# Mutations in a nanobody against an HTH LytTR-type domain-containing protein

The target is an HTH LytTR-type domain-containing protein from Bacillota, possibly a single domain of it.

Target sequence: MKYYKEVFKKRIAVKVKRQHRYLEINDIMYVESDKHVLNIHLKDSRVIQTTEKLSELEKTINSKRFIRCYQSYLVNMDYIKDAKTDFILSNDIRIPIRVRGRKEIIERYHKYYSAERMNDHL

Starting nanobody (VHH), numbered sequentially along the chain: QVQLVESGGGLVRPGGSLRLSCAASGSLSSMVVVGWYRQAPGKQRELVARIINNWIPGYADSVKGRFTISRDNAKNAVYLQMNSLKPEDTAVYYCNAGYNRRGDDDYWGQGTQVTVSS

Co-folded model of the target and the binder:
Amino acid sequence: MKYYKEVFKKRIAVKVKRQHRYLEINDIMYVESDKHVLNIHLKDSRVIQTTEKLSELEKTINSKRFIRCYQSYLVNMDYIKDAKTDFILSNDIRIPIRVRGRKEIIERYHKYYSAERMNDHL
Amino acid sequence: QVQLVESGGGLVRPGGSLRLSCAASGSLSSMVVVGWYRQAPGKQRELVARIINNWIPGYADSVKGRFTISRDNAKNAVYLQMNSLKPEDTAVYYCNAGYNRRGDDDYWGQGTQVTVSS
Repeated sequence: MKYYKEVFKKRIAVKVKRQHRYLEINDIMYVESDKHVLNIHLKDSRVIQTTEKLSELEKTINSKRFIRCYQSYLVNMDYIKDAKTDFILSNDIRIPIRVRGRKEIIERYHKYYSAERMNDHL
Repeated sequence: QVQLVESGGGLVRPGGSLRLSCAASGSLSSMVVVGWYRQAPGKQRELVARIINNWIPGYADSVKGRFTISRDNAKNAVYLQMNSLKPEDTAVYYCNAGYNRRGDDDYWGQGTQVTVSS
């Protein structure tokens, strides 16, 4: 798979209060679910709140670059700089990786980052 | 905001060596990707070397075995050791860094000239 060819833009609509707001999925760093509110954390540190369910937002995003590493977290793997028992994002936020299935989650992250370097011609 | 400043370029004879340095004004530890690109006159800019997540450096075929990229987060710097230089390595070399894998919001230095000539 050629990861660099997946940089094209994709926008999704999310309900913010009584209006729809369009978000570019490339700008989403991670999404946190907190008691019926989703906090969509953007790369520029803005946070967009919506009342949608995390499972429904995940389906709307519909991107293999996003990983549900914990029940309340959906993480864009483009921004993960390290993985231990948690993911460490480029802004140093730590996102837990669930214990059950952790090996598979970490393997998916490693495969995403190691498999295709075709834009590097290496 | 991150600013990248390259240094270490210059004129060198074929077979010589140069070490390029890239100093960052912000923390490199937040960067997912760091790398070096080069652009020769009349040619498109090309990737020379890249480190993703401090894991496995990647190199262009034309420099493999001769160039080594390294990253020092404590010194906030990226390096390119260039050995066995050839005239075809003549180019402006650019430091590149980004906090995502895609590369669409990367930071670029102003470049440093490397000239390999007799």

All structures here are predictions, and every statement about binding is computed from them rather than measured.

Variant 1. The binder gets aspartate in place of Tyr99, in CDR3. The starting design has no reliable placement on the target, so the tyrosine has no known partners. The mutation is expected to weaken binding. The placement stays uncertain, leaving no contacts to explain the cost of trading an aromatic ring for a negative charge. The starting sequence remains the working design.

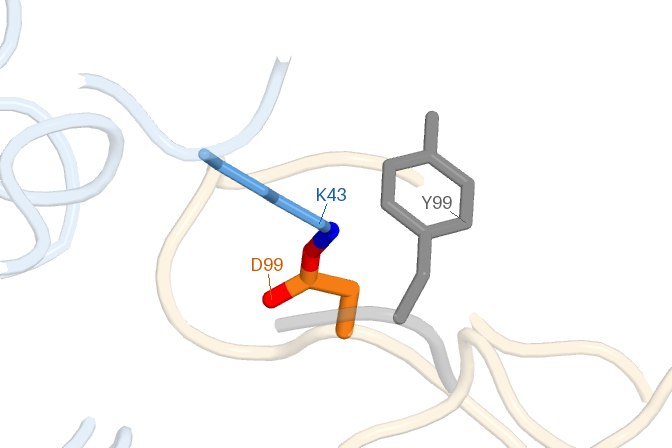
Aspartate in place of Tyr99, with target Lys43 and the old binder overlaid on the new pose; in close-ups the old side chain is gray, the new one orange and target residues blue. In every panel, a dashed line is a polar contact in that particular model; the discussion ignores those that don't recur across predictions.

Variant 2. Histidine goes in place of Arg101, another CDR3 residue with no established contacts. The histidine variant is predicted to lose affinity. Its pose is also unresolved. Histidine is shorter and mostly uncharged, so lost reach or charge may matter. Arg101 stays.

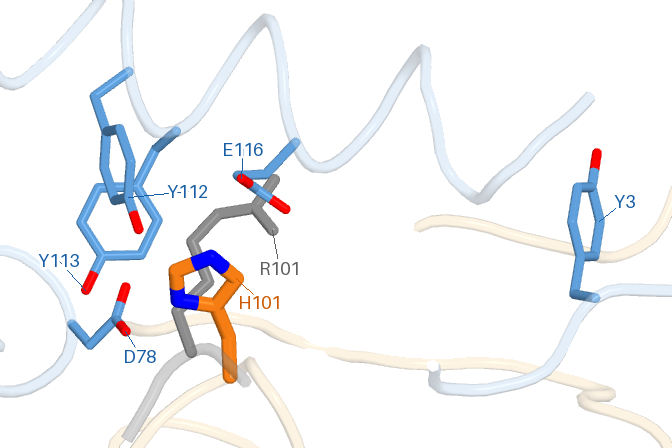
Histidine in place of Arg101, with target Asp78, Tyr112, Tyr113 and Glu116.

Variant 3. The mutation is tryptophan in place of Ser29, in CDR1, whose contacts are unknown. It appears inconsequential for predicted binding. The much larger side chain brings neither a settled pose nor a clear penalty, and it is not carried forward.

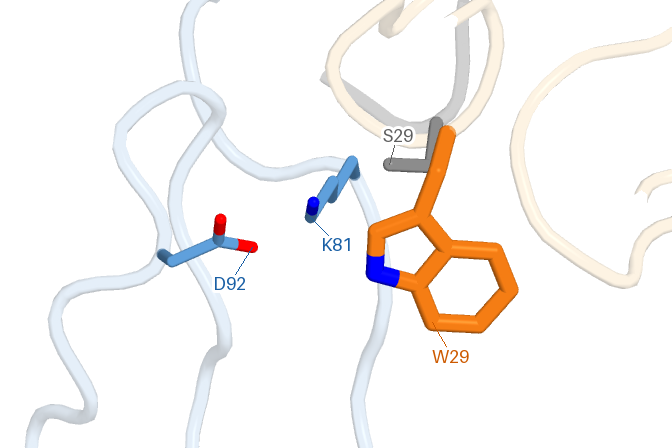
Tryptophan in place of Ser29, with target Lys81 and Asp92.

Variant 4. Neither Val32 in CDR1 nor Tyr99 in CDR3 has a dependable partner. Tyrosine in place of Val32, together with leucine in place of Tyr99: a worse binder, by prediction. The complex remains uncertain, and the loss cannot be divided between the added bulk at 32 and the missing ring at 99. Both are dropped.

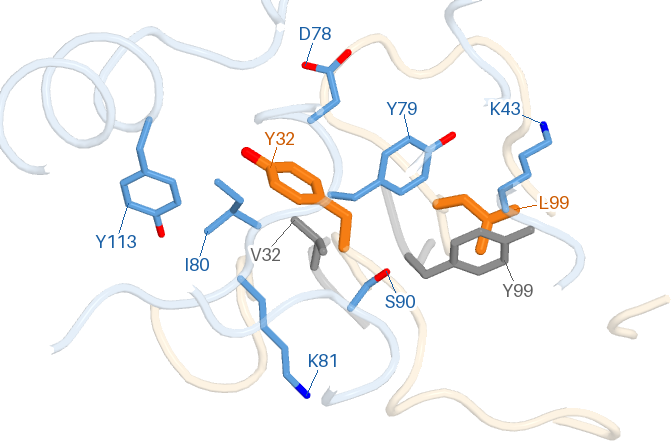
Tyrosine in place of Val32 and leucine in place of Tyr99, with target Asp78, Tyr79, Ile80 and Lys81.

Variant 5. This variant has histidine in place of Trp55 in CDR2 and lysine in place of Arg102 in CDR3, both positions with undetermined contacts. Introducing the pair lowers the binder's computed affinity for the target. No trustworthy pose shows whether the smaller ring, the lost guanidinium group or both are responsible. The working design is unchanged.

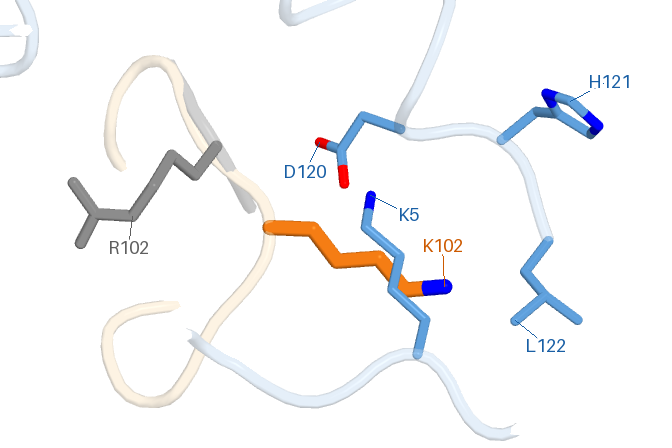
Lysine in place of Arg102, with target Lys5, Asp120, His121 and Leu122 and the old binder overlaid on the new pose.

Variant 6. Phenylalanine goes in place of Trp55, whose partners are still undefined. The mutation is worth a look because it hardly moves predicted binding. A smaller aromatic ring seems tolerated, although without a firm pose the evidence is weak. Trp55 is retained.

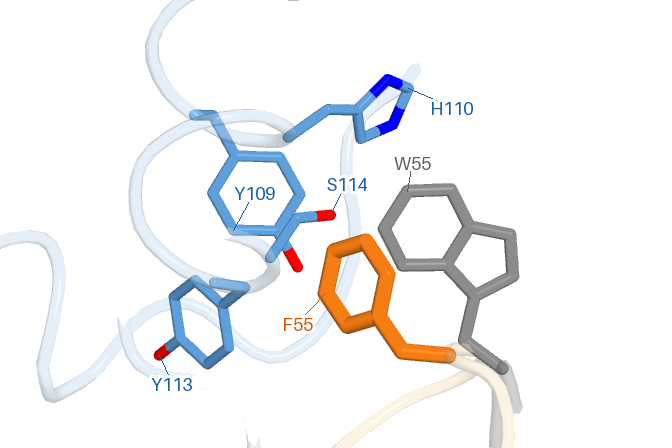
Phenylalanine in place of Trp55, with target Tyr109, His110 and Tyr113.

Variant 7. The binder gets asparagine in place of Val32, which has no assigned contacts. This is expected to weaken binding. The pose stays unclear, but the two side chains are close in size, which suggests that valine's hydrophobicity or branched shape matters. The mutation is discarded.

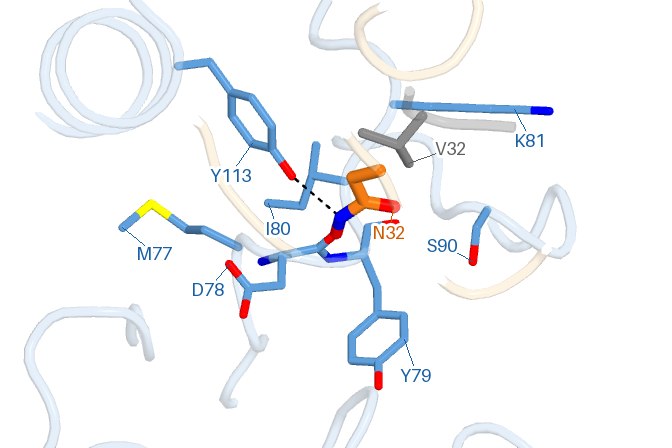
Asparagine in place of Val32, with target Tyr79, Ile80 and Lys81.

Variant 8. Glutamate goes in place of Val32, in the same unresolved complex. The glutamate variant loses affinity in the model. Again no contacts can be trusted, though the result fits a preference for a compact, nonpolar residue. Val32 stays.

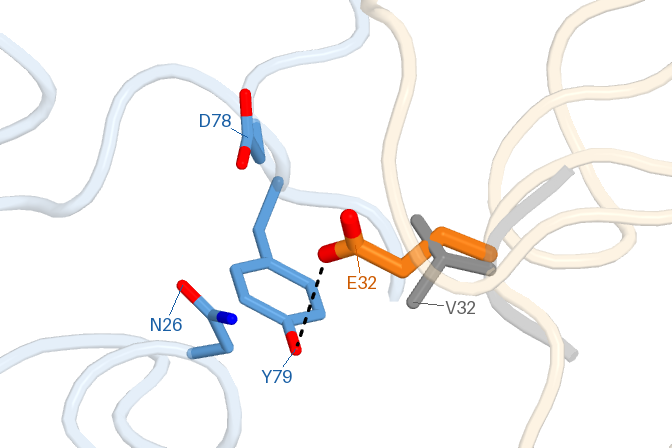
Glutamate in place of Val32, with target Asn26, Asp78 and Tyr79 and the old binder overlaid on the new pose.

Variant 9. The mutation is tyrosine in place of Arg102, whose partners remain unknown. It appears detrimental to predicted binding. The binder still finds no definite position, so a need for arginine's charge or flexibility is only a guess. The starting sequence is still the working design.

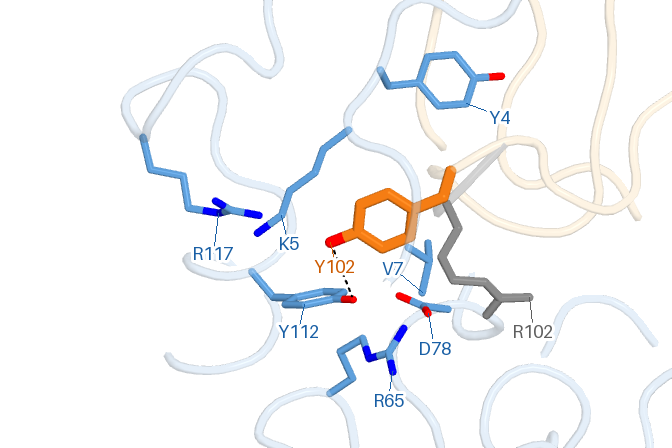
Tyrosine in place of Arg102, with target Val7, Arg65 and Asp78.

Variant 10. Asn53, in CDR2, has no identifiable contacts. Glycine in place of Asn53: a better binder, as modelled. A credible pose now emerges, with Gly53 just brushing Lys81 on a target strand. Glycine has no side chain and allows unusual backbone angles, so it may let the loop settle close to that strand. This variant becomes the working design.

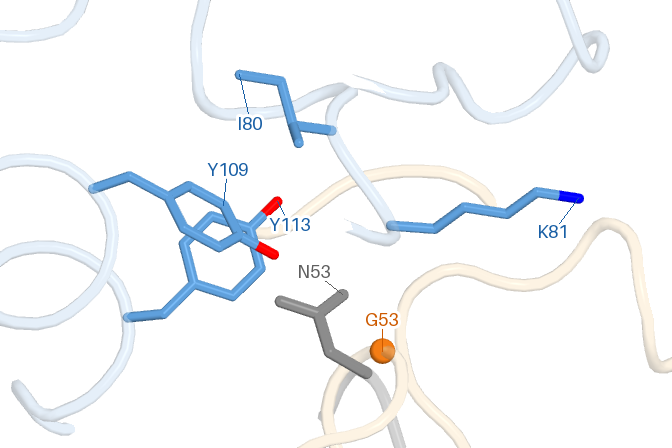
Glycine in place of Asn53, with target Ile80, Lys81, Tyr109 and Tyr113.

Variant 11. Threonine goes in place of Gly103, a CDR3 residue that grazes target Arg117. Introducing it leaves the binder's predicted affinity about the same. Thr103 makes no lasting contact, and the pose shifts. Binder Val32 gains contact with target Lys81, but binder Arg101 loses hydrogen bonds to the target backbone at Ala115 and Glu116, and binder Arg102 leaves target Val7. Gain and losses may roughly cancel. Gly103 is kept.

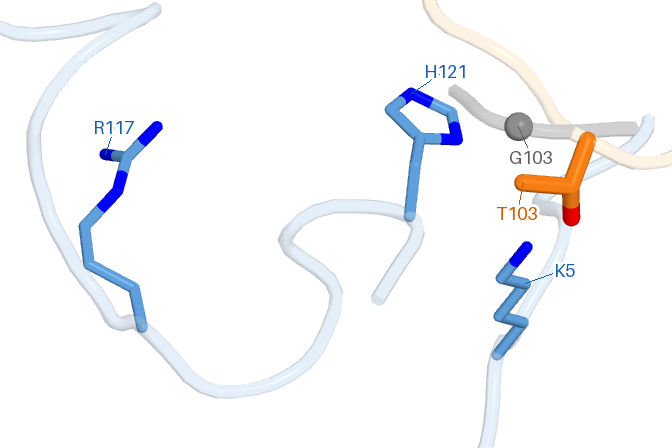
Threonine in place of Gly103, with target Lys5, Arg117 and His121.

Variant 12. The binder gets leucine in place of Tyr59, a CDR2 residue in marginal contact with target Leu122. The mutation is worth a look because it greatly improves predicted binding. Leu59 itself has no persistent target contact. Elsewhere, binder Val32 comes to rest against target Lys81 and binder Arg50 against target Arg117, while binder Asn54 loses a hydrogen bond to target Asp82. The effect is probably indirect, perhaps a better seating of the loops, and the contacts do not fully explain its size. Leu59 joins Gly53 in the working design.

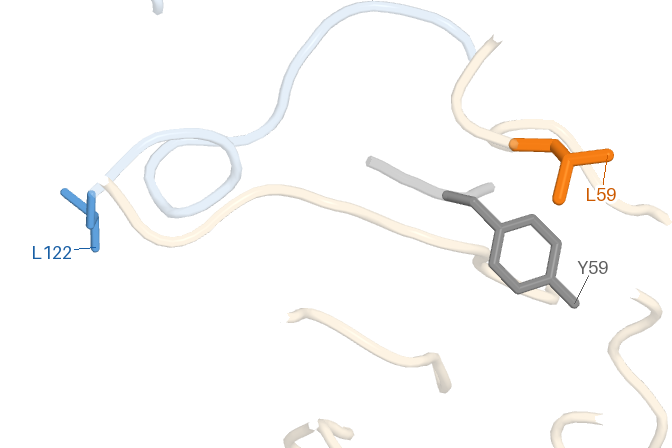
Leucine in place of Tyr59, with target Leu122.

Variant 13. Proline goes in place of Arg101. In the working design this arginine lies against target Asp78, Tyr112, Tyr113 and the like-charged Arg117. It hydrogen-bonds to the target backbone at Tyr112, Ala115 and Glu116, while its own backbone bonds to Arg117 and to the backbone of Asp78. The mutation is expected to weaken binding severely. The complex no longer has a dependable pose. Proline lacks a backbone NH and restricts the loop, and, like histidine earlier, it probably cannot replace arginine's long reach to the target's carbonyls. Arg101 stays.

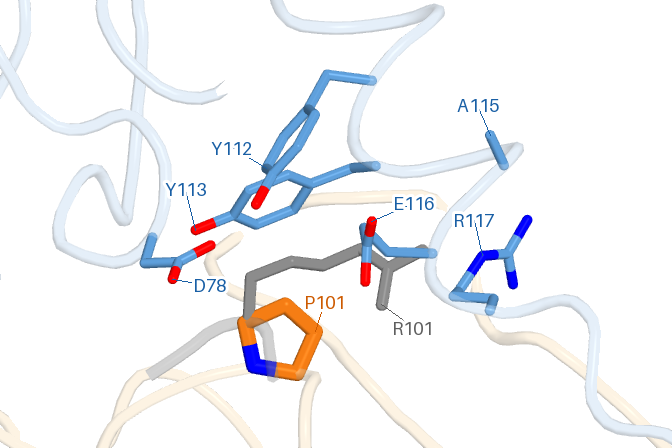
Proline in place of Arg101, with target Asp78, Tyr112, Tyr113 and Arg117.

Variant 14. The mutation is tryptophan in place of Arg102. The arginine forms a salt bridge with target Asp78, rests on target Val7 and Asn26, and hydrogen-bonds to target Tyr79 and the backbones of Asn26 and Met118. It also sits near the target's positive Lys43 and Arg65. The tryptophan variant is predicted to lose much of its affinity. In a shifted pose, Trp102 contacts target Val7, Asp78 and Asp120 and hydrogen-bonds to Asp78, but the salt bridge and the other hydrogen bonds are gone. Binder Arg50 also comes away from target Arg117. New bonds from binder Asp104 to target Lys43 and from the binder's Tyr99 backbone to target Ser90 do not compensate. Together with the tyrosine result, this suggests that an aromatic ring cannot replace arginine's charged network. Arg102 is retained.

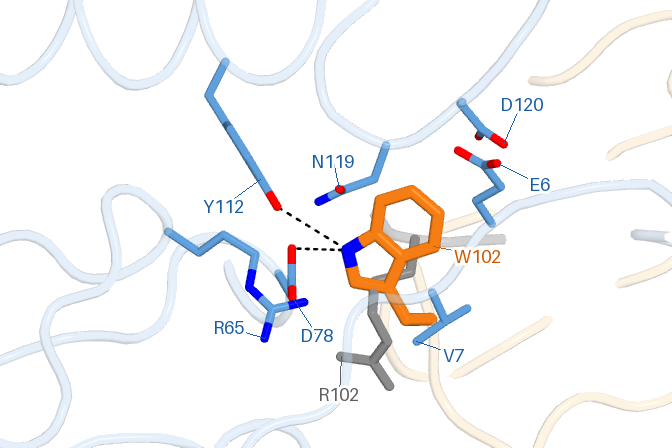
Tryptophan in place of Arg102, with target Val7, Arg65, Asp78 and Asp120.

Variant 15. Asparagine goes in place of Asp105, a CDR3 residue that only skims target Lys43. It appears highly detrimental to predicted binding. Asn105 keeps that faint contact, but binder Arg102 loses its hydrogen bond to target Tyr79 and moves away from Lys43, and binder Val32 loses contact with target Ile80. Since the shape hardly changes, the negative charge probably matters, perhaps by offsetting nearby positive charges or organizing CDR3. Asp105 stays.

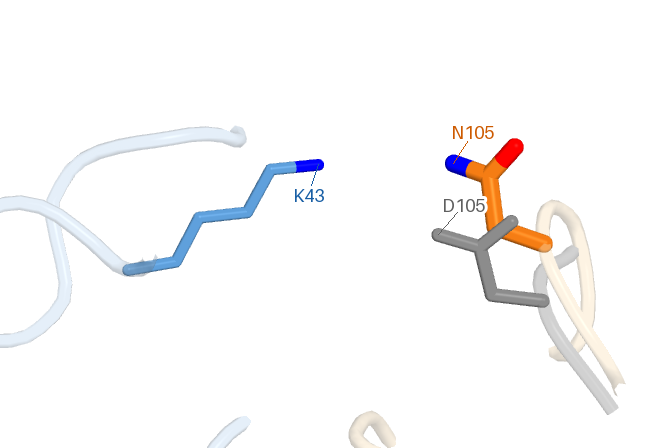
Asparagine in place of Asp105, with target Lys43.

Variant 16. Ile52 in CDR2 sits against target Lys81 and Tyr113, while Tyr99 in CDR3 lightly touches target Asp78, Tyr79 and Ser90. Alanine in place of Ile52, together with arginine in place of Tyr99: a much better binder, by prediction. Ala52 keeps only the Tyr113 contact, and Arg99 remains at the fringe of Asp78 and Tyr79. Binder Val33 and Pro57 now meet target Tyr113 as binder Val32 leaves it, and binder Trp55 gains a hydrogen bond to target Tyr109. Alanine may make room for the target helix, and arginine may suit the charge of Asp78, but neither mutation is tested alone. Both enter the working design.

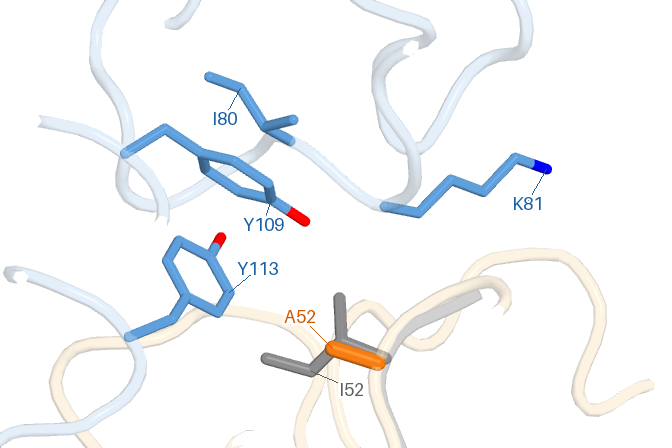
Alanine in place of Ile52, with target Ile80, Lys81, Tyr109 and Tyr113.

Variant 17. The binder again gets asparagine in place of Val32, which now nestles against target Tyr79, Ile80 and Lys81. Introducing it sharply lowers computed affinity, and the pose becomes unreliable. Valine probably suits the nonpolar parts of these residues, where a polar amide would be costly to bury. That fits the earlier losses with asparagine and glutamate. The working design keeps Val32.

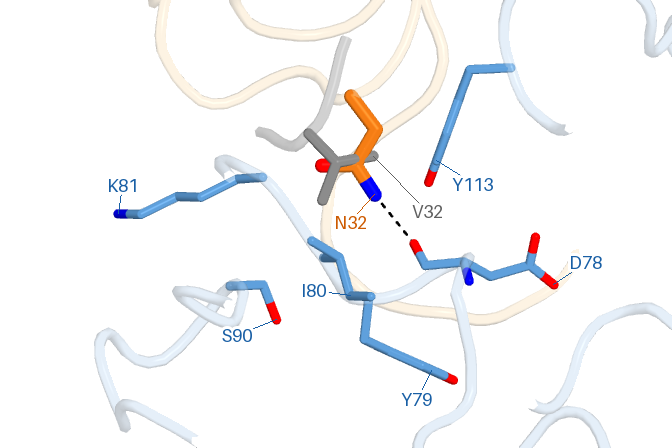
Asparagine in place of Val32, with target Tyr79, Ile80, Lys81 and Tyr113.

The best design overall is variant 16, which carries Ala52, Gly53, Leu59 and Arg99. It is predicted to bind far better than the starting nanobody, and its modelled interface is well defined.

Final sequence: QVQLVESGGGLVRPGGSLRLSCAASGSLSSMVVVGWYRQAPGKQRELVARIAGNWIPGLADSVKGRFTISRDNAKNAVYLQMNSLKPEDTAVYYCNAGRNRRGDDDYWGQGTQVTVSS

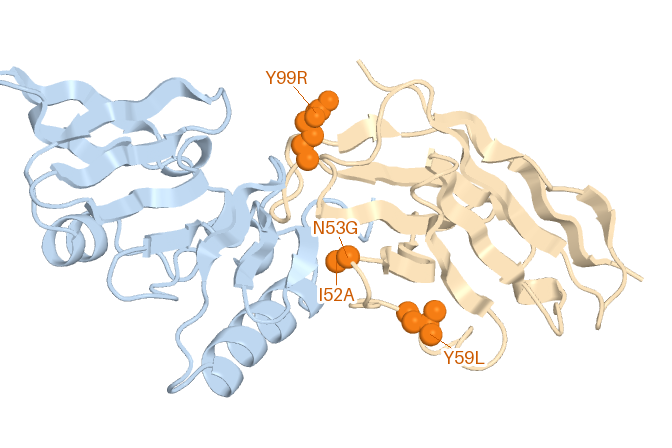
The whole final complex, with the target pale blue, the binder pale orange and the side chains that differ from the start as orange spheres.

Against this target, the predictions favor a binder that spans the stretch from Asp78 to Lys81, the helix around Tyr113 and the tail from Arg117 to Leu122. In CDR3 they favor arginine at both 101 and 102. The first reaches the target backbone at Tyr112 and Ala115, and the second pairs with target Asp78 and bonds to Tyr79. They also favor keeping the negative charge at binder position 105, despite its slight direct contact.

In CDR1, the preference is for compact, nonpolar Val32 against target Tyr79, Ile80 and Lys81. In CDR2 it is for Gly53, whose backbone ends up bonded to that of target Lys81, and for leucine over tyrosine at 59. Ala52 and Arg99 are supported only as a pair. The target helix is met by binder Val33, Ala52, Pro57 and an aromatic ring at 55. The target's tail takes polar partners, though these are untested by mutation: binder Asp106 pairs with Arg117, binder Arg50 and Tyr37 engage Asp120, and framework Gln44 and Arg45 bond to the tail's backbone.

The predictions argue against asparagine or glutamate at 32, aspartate at 99, histidine or proline at 101, aromatic rings at 102 and neutralizing Asp105. They favor preserving the arginine contacts in CDR3 while trimming bulk in CDR2.